Editing a nanobody against SdhE

The starting design was a 125-residue nanobody that could not be placed with any confidence on its target, the FAD assembly factor SdhE from Pseudomonas syringae pv. syringae. All structures and binding changes here were computed, not measured.

Target sequence: MVEDVELNRLYWHSRRGMLELDVLLVPFVREVYPHLNDVDRDLYRRLLTCEDQDMFGWFMQRAESEDAELQRMVRMILDRVQPQ

Starting nanobody, numbered sequentially along the chain: EVQLVESGGGVVQPGGSLRLSCAASGFTDDSPVMYWYRQAAGIERELIASILLPNITVYVDSVKGRFTISRDNSENTMYLQMNSLRAEDTGLYYCAKPVFIFSPRGRVLGYIDYWGQGTLVTVSS

Folding the sequences together gives this model.
């Protein structure tokens, strides 16, 4: 019950209105976030406080976040959609 | 001069396959981002598949498992393999390429969309 409310809030924050971000973040919050440990859930929430223009540069691999933990979360999201 | 040229459209029976090509020329950016859109008669153009980064591909639900987007880096050509085609897949298929403008530290500042002229796909008996 409380977790469902939190997931709905997080879903809304994951929708950025930018196609390139939405296709990465929305499936991640639906399919991966509920299974993350508390540290990684907090890290994802921290990522969502970043500006879209910075996040897009990280996901497009034009830059990395100076915060190593944020960059770890960026890589986790990318690893989910990249075939290996 | 930048150019996108689609090819490979045609008439095919339901359940059939087609492979579309999008040849990109004249682009000087190194971004791999490219899209496939389609437009059925009387409907707005819809995004159906994307390459966002090398090896990152995204599909809308209506084509997942049937369509595969890919890219030949040596030929600067993107492909759309369309399998198990249905009548509702009929439409004009466009490739598109956004050219992103990045700051020196990698922040996106804007973009310009480039479009091809489209290639027609008709799925009918």
């Amino acid at each position: 019950m409380v977790e469902d409310v939190e997931l709905n809030r997080l879903y809304w924050h994951s929708r950025r209105g930018m196609l390139e971000l939405d296709v990465l973040l929305v499936p991640f919050v639906r399919e991966v976030y509920p299974h993350l440990n508390d540290v990684d859930r907090d890290l994802y929430r921290r990522l969502l406080t970043c500006e879209d223009q910075d996040m897009f540069g990280w996901f497009m691999q034009r830059a990395e976040s100076e915060d190593a933990e944020l960059q770890r979360m960026v890589r986790m999201i990318l690893d989910r959609v990249q075939p290996q | 001069e930048v150019q996108l040229v689609e090819s490979g459209g045609g008439v095919v029976q339901p359940g059939g396959s087609l492979r579309l090509s999008c040849a990109a020329s004249g682009f000087t950016d190194d971004s791999p981002v490219m899209y496939w859109y389609r437009q059925a008669a009387g409907i707005e153009r819809e995004l159906i598949a994307s390459i966002l980064l090398p090896n990152i591909t995204v599909y809308v639900d209506s084509v997942k498992g049937r369509f595969t987007i890919s890219r030949d880096n040596s030929e600067n050509t993107m492909y759309l393999q369309m399998n198990s085609l249905r009548a509702e897949d009929t439409g004009l298929y466009y490739c598109a390429k956004p050219v992103f403008i990045f700051s020196p530290r990698g922040r996106v500042l804007g973009y310009i969309d480039y479009w091809g002229q489209g290639t027609l796909v008709t799925v009918s008996s």

The first design, with histidine in place of Arg105 in CDR3, had a predicted affinity similar to that of the start. Neither version settled into a reliable pose, so there were no contacts to compare. Arg105 stayed.

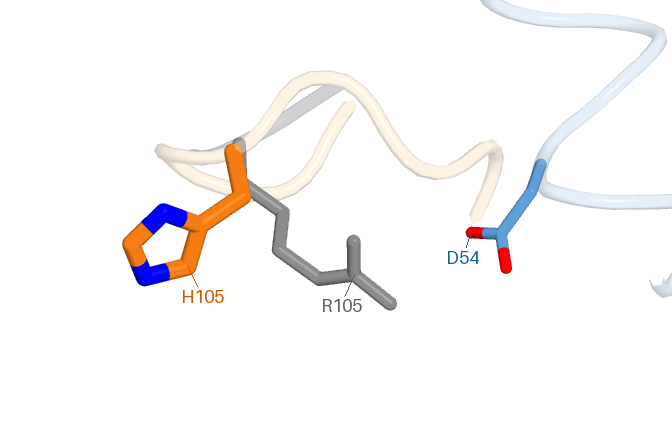
Histidine in place of Arg105 with target Asp54, showing the old side chain in gray, the new one in orange and the target in blue. In every panel, a dashed line is a polar contact in that particular model; the text goes by what most predictions agree on, which may be fewer bonds.

Tyrosine in place of Ile56 in CDR2 was predicted to compromise affinity. With the pose still uncertain, contacts could not explain why the larger aromatic did worse, and the edit was dropped.

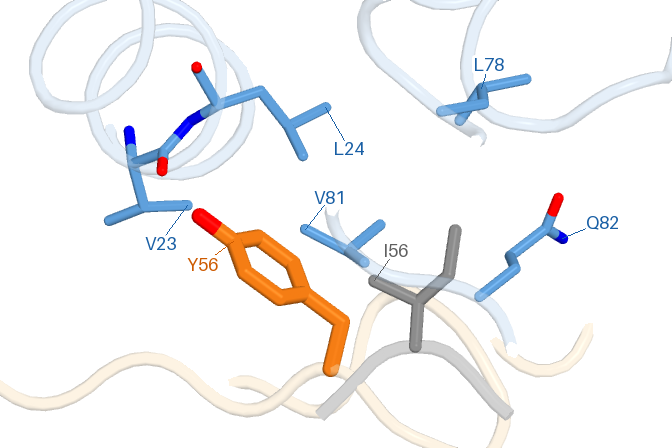
Tyrosine in place of Ile56, with target Val23, Leu24, Leu78, Val81 and Gln82.

With arginine in place of Pro54 in CDR2, the nanobody was modelled to bind tighter than the start. A credible pose appeared, with Arg54 lying against target Leu78, Val81 and Pro83. Those partners are nonpolar, so the benefit may have come from arginine's long aliphatic stem, or from freeing the backbone of proline's constraint. This became the best design so far.

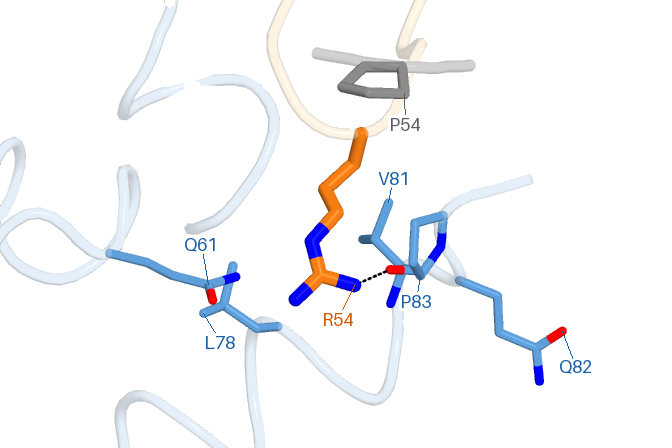
Arginine in place of Pro54, the old binder laid onto the new pose, with target Gln61, Leu78, Val81, Gln82 and Pro83.

The design with leucine in place of Phe102 in CDR3 was expected to bind far less avidly than the best design so far. The ring had rested against target Phe56 and Arg62, and without it the pose became unreliable. Leucine is hydrophobic too, so the broad aromatic face probably mattered. Phe102 stayed.

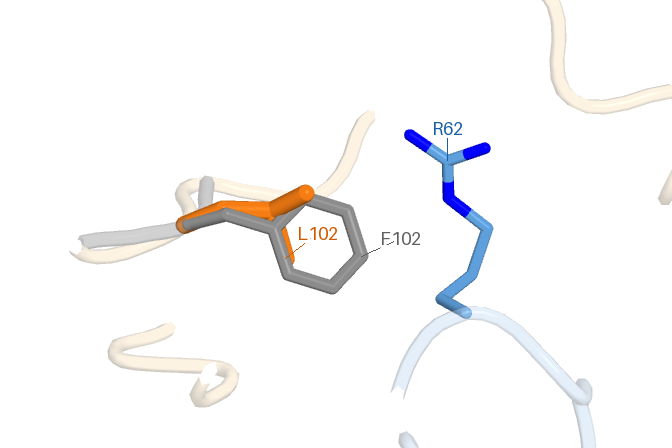
Leucine in place of Phe102, the old binder laid onto the new pose, with target Arg62.

Tryptophan in place of Pro32 in CDR1 gave a similar computed affinity. Proline had only grazed target Met60, whereas tryptophan packed against Met60 and Gln84. Binder Asp30 and Arg105 gained salt bridges to target Arg62 and Glu66, respectively, but binder Arg107 and Val108 lost hydrogen bonds to target Gln53. Gains and losses may have cancelled, and the edit was not kept.

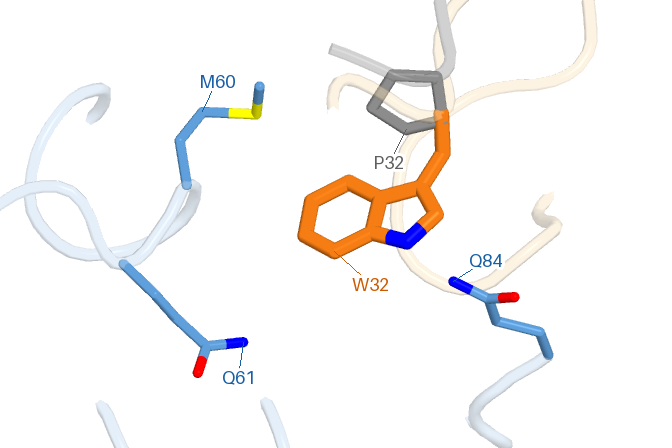
Tryptophan in place of Pro32, with target Met60, Gln61 and Gln84.

Isoleucine in place of Arg107 in CDR3 severely compromised predicted affinity. The arginine had formed salt bridges with target Glu51 and Asp54, while packing against and hydrogen bonding to target Gln53. Isoleucine can supply neither the charge nor the side-chain hydrogen bond, which may be why no dependable pose remained. Arg107 was retained.

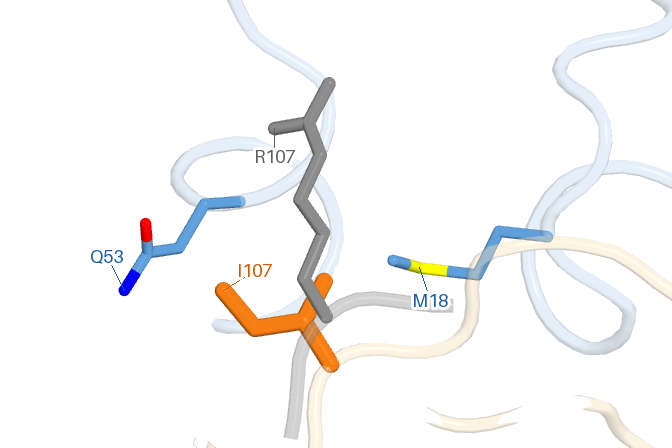
Isoleucine in place of Arg107, the old binder laid onto the new pose, with target Met18 and Gln53.

With proline in place of Arg105, modelled binding was weaker than for the best design so far. Arginine had brushed target Asp54 and Ala63, and proline just reached target Arg62 and Ala63. Nearby, however, binder Phe102 lost its packing against target Phe56, as did binder Val108 against target Gln53. Proline may have bent CDR3 unfavorably, and it was dropped.

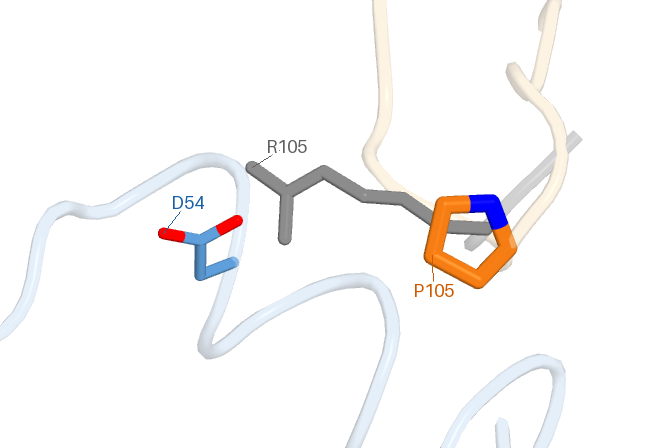
Proline in place of Arg105, with target Asp54.

The design with phenylalanine in place of Leu52 and isoleucine in place of Asp113 was expected to bind more avidly. In CDR2, Phe52 kept leucine's contacts with target Leu19 and Val23 and added Glu20, although binder Leu53 came off target Met60. Position 113 in CDR3 made no lasting contact before or after. Wider coverage of the target helix by the ring is a plausible explanation, but neither edit was tested alone. Both were carried forward.

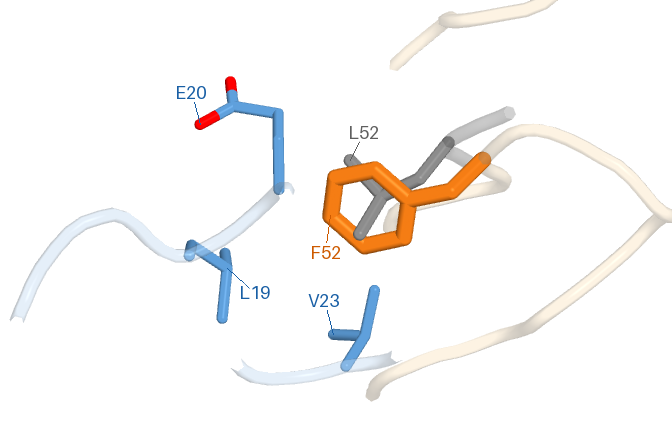
Phenylalanine in place of Leu52, with target Leu19, Glu20 and Val23.

For isoleucine in place of Ser31 in CDR1, computed affinity was lower. A glancing contact with target Met60 became real packing, but CDR2 rearranged. Binder Phe52 traded target Leu19 for Leu24 and Met60, binder Leu53 moved from target Leu24 to Met60, and binder Arg54 lost its hydrogen bond to the backbone of target Leu78. That reshuffling may have outweighed the local gain, and Ser31 stayed.

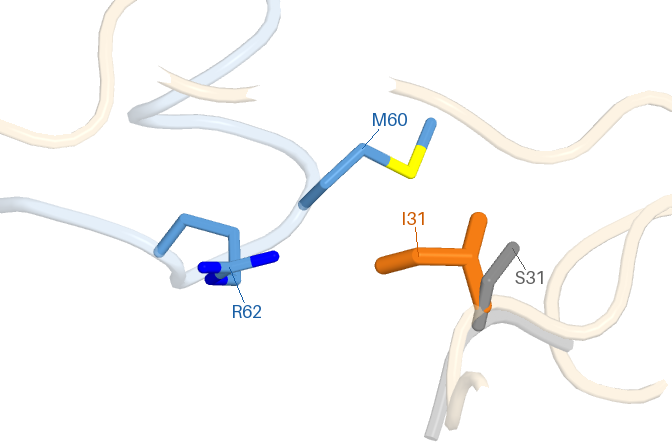
Isoleucine in place of Ser31, with target Met60 and Arg62.

Threonine in place of Leu109 in CDR3 was predicted to leave affinity about unchanged. Leucine had only skimmed target Gln53, and threonine made no persistent contact, suggesting a peripheral position. Binder Arg54 lost its packing against target Leu78 and Val81, and binder Arg107 its hydrogen bond to target Gln53, at no evident cost. The edit was not kept.

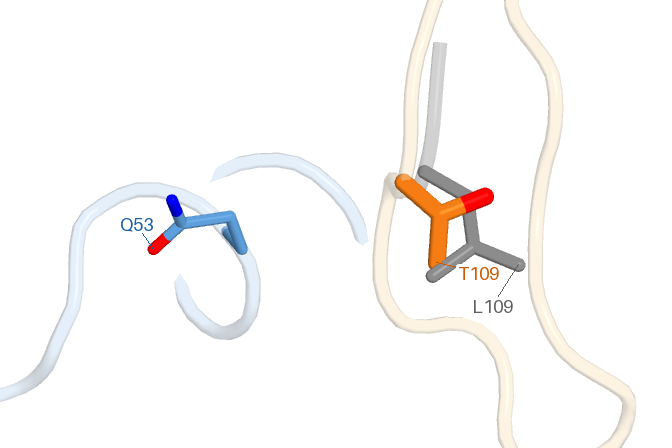
Threonine in place of Leu109, with target Gln53.

With alanine in place of Ser31, the nanobody was modelled to bind more weakly. The light touch on target Met60 disappeared, though binder Pro32 and Leu53 now packed there, and CDR2 lost the same contacts as with isoleucine. Since small and large nonpolar replacements both did worse, serine's hydroxyl may have helped to arrange the loops. Serine stayed again.

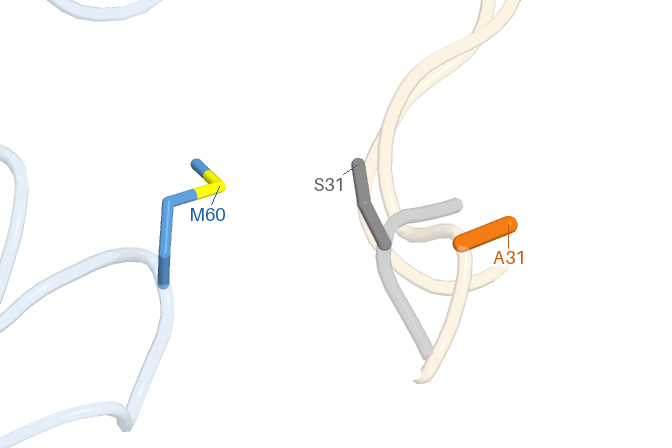
Alanine in place of Ser31, with target Met60.

The design with phenylalanine in place of Val108 in CDR3 was expected to bind more avidly than the best design so far. Valine had packed against target Gln53 and Phe56, with backbone hydrogen bonds to Gln53. In a shifted pose, phenylalanine lay against target Gly17, Met18 and Asp52 and made a backbone hydrogen bond to Asp52. Glycine leaves backbone exposed, which may suit a flat ring. CDR1 gained contacts with target Glu20, Met60 and Arg62, while CDR2 gave up contacts with target Leu24 and Leu78. The edit was carried forward.

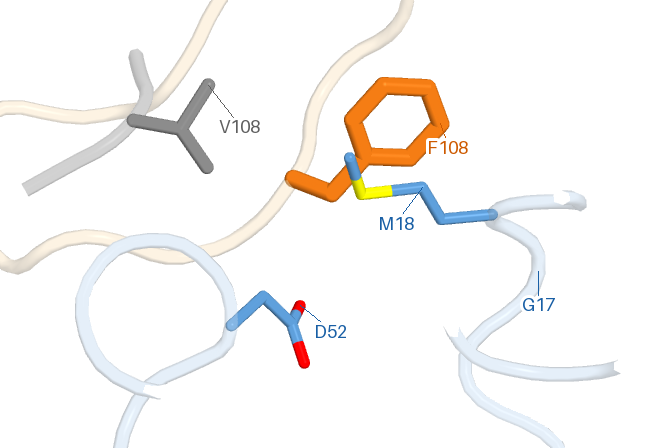
Phenylalanine in place of Val108, the old binder laid onto the new pose, with target Gly17, Met18 and Asp52.

Threonine in place of Phe102 gave a far lower computed affinity. The ring had by now been nestled among target Met18, Asp52, Gln53 and Phe56, whereas threonine only grazed target Arg62. The pose moved, and binder Asp30 lost its salt bridge to that arginine. A small polar side chain probably could not fill the ring's space, and the edit was dropped.

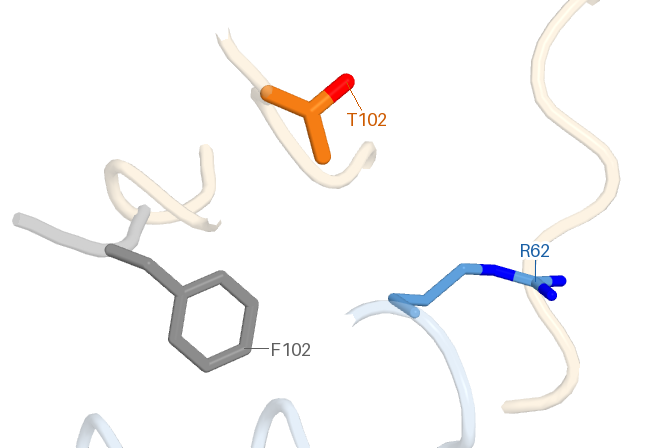
Threonine in place of Phe102, the old binder laid onto the new pose, with target Arg62.

Tyrosine in place of Asp30 together with lysine in place of Val33, both in CDR1, compromised predicted affinity. Tyr30 packed against target Arg62, replacing a salt bridge and a backbone hydrogen bond. Lys33 formed a salt bridge with target Glu20, where valine had packed, but binder Tyr35 lost its hydrogen bond to that glutamate. Binder Val58 and Phe108 also left target Val23 and Gly17, respectively. The new charge pair and some added CDR2 contacts apparently did not repay these losses, though neither edit can be blamed alone. Both were discarded.

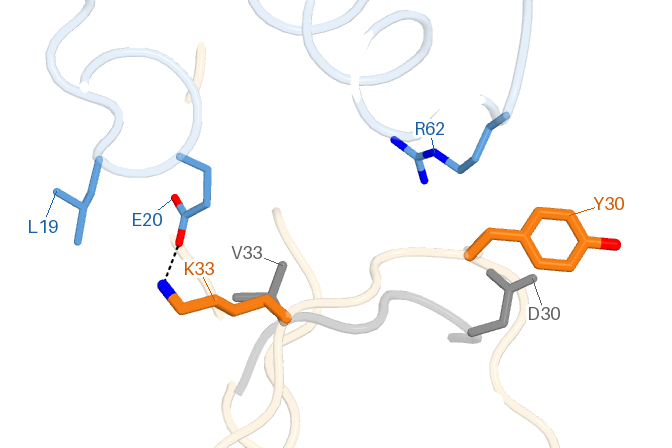
Tyrosine in place of Asp30 and lysine in place of Val33, with target Leu19, Glu20 and Arg62.

With leucine in place of Phe102, now alongside Phe52, Phe108 and Ile113, modelled binding was far weaker. The ring's packing against target Met18, Asp52, Gln53 and Phe56 gave way to an uncertain pose, again suggesting that hydrophobicity alone was not enough. Phe102 stayed.

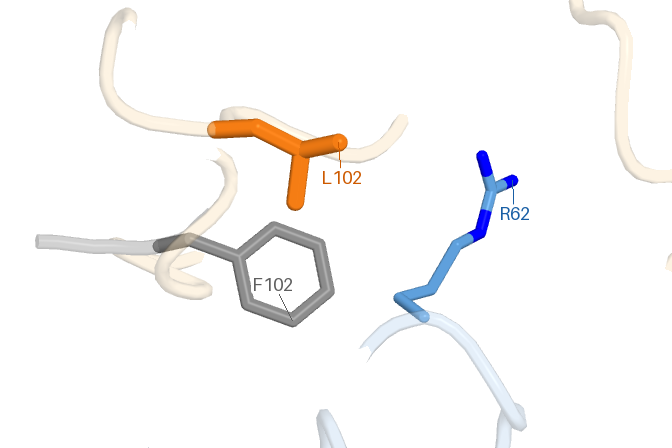
Leucine in place of Phe102, the old binder laid onto the new pose, with target Arg62.

The best design overall carried phenylalanine in place of Leu52, arginine in place of Pro54, phenylalanine in place of Val108 and isoleucine in place of Asp113. It was predicted to bind far better than the start, with moderate confidence in its interface.

Final sequence: EVQLVESGGGVVQPGGSLRLSCAASGFTDDSPVMYWYRQAAGIERELIASIFLRNITVYVDSVKGRFTISRDNSENTMYLQMNSLRAEDTGLYYCAKPVFIFSPRGRFLGYIIYWGQGTLVTVSS

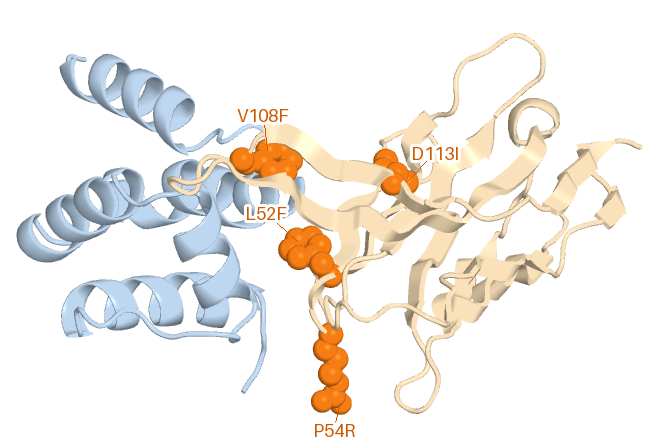
The whole final complex, with the target in pale blue, the binder in pale orange and side chains that differ from the start as orange spheres.

Against this target, the predictions favored an aromatic CDR3, with Phe100, Phe102 and Phe108 covering the surface around target Met18, Asp52 and Phe56, and binder Gly106 bonding backbone to backbone with target Asp52 and Gln53. Beside it, they favored hydrophobic side chains at binder positions 52, 53, 56 and 58, spread over target Val23, Met60 and Val81. In the favored pose, acidic binder Asp29 and Asp30 paired with target Arg62, and binder Tyr35 hydrogen bonded to target Glu20.

The predictions also preferred arginine at binder positions 54 and 107 and serine at 31 when these were tested, although none held a steady contact in the final pose. They argued most strongly against losing the ring at binder position 102 or putting isoleucine at 107, and also against proline at 105, tyrosine at 56, nonpolar replacements at 31, and the pairing of Tyr30 with Lys33.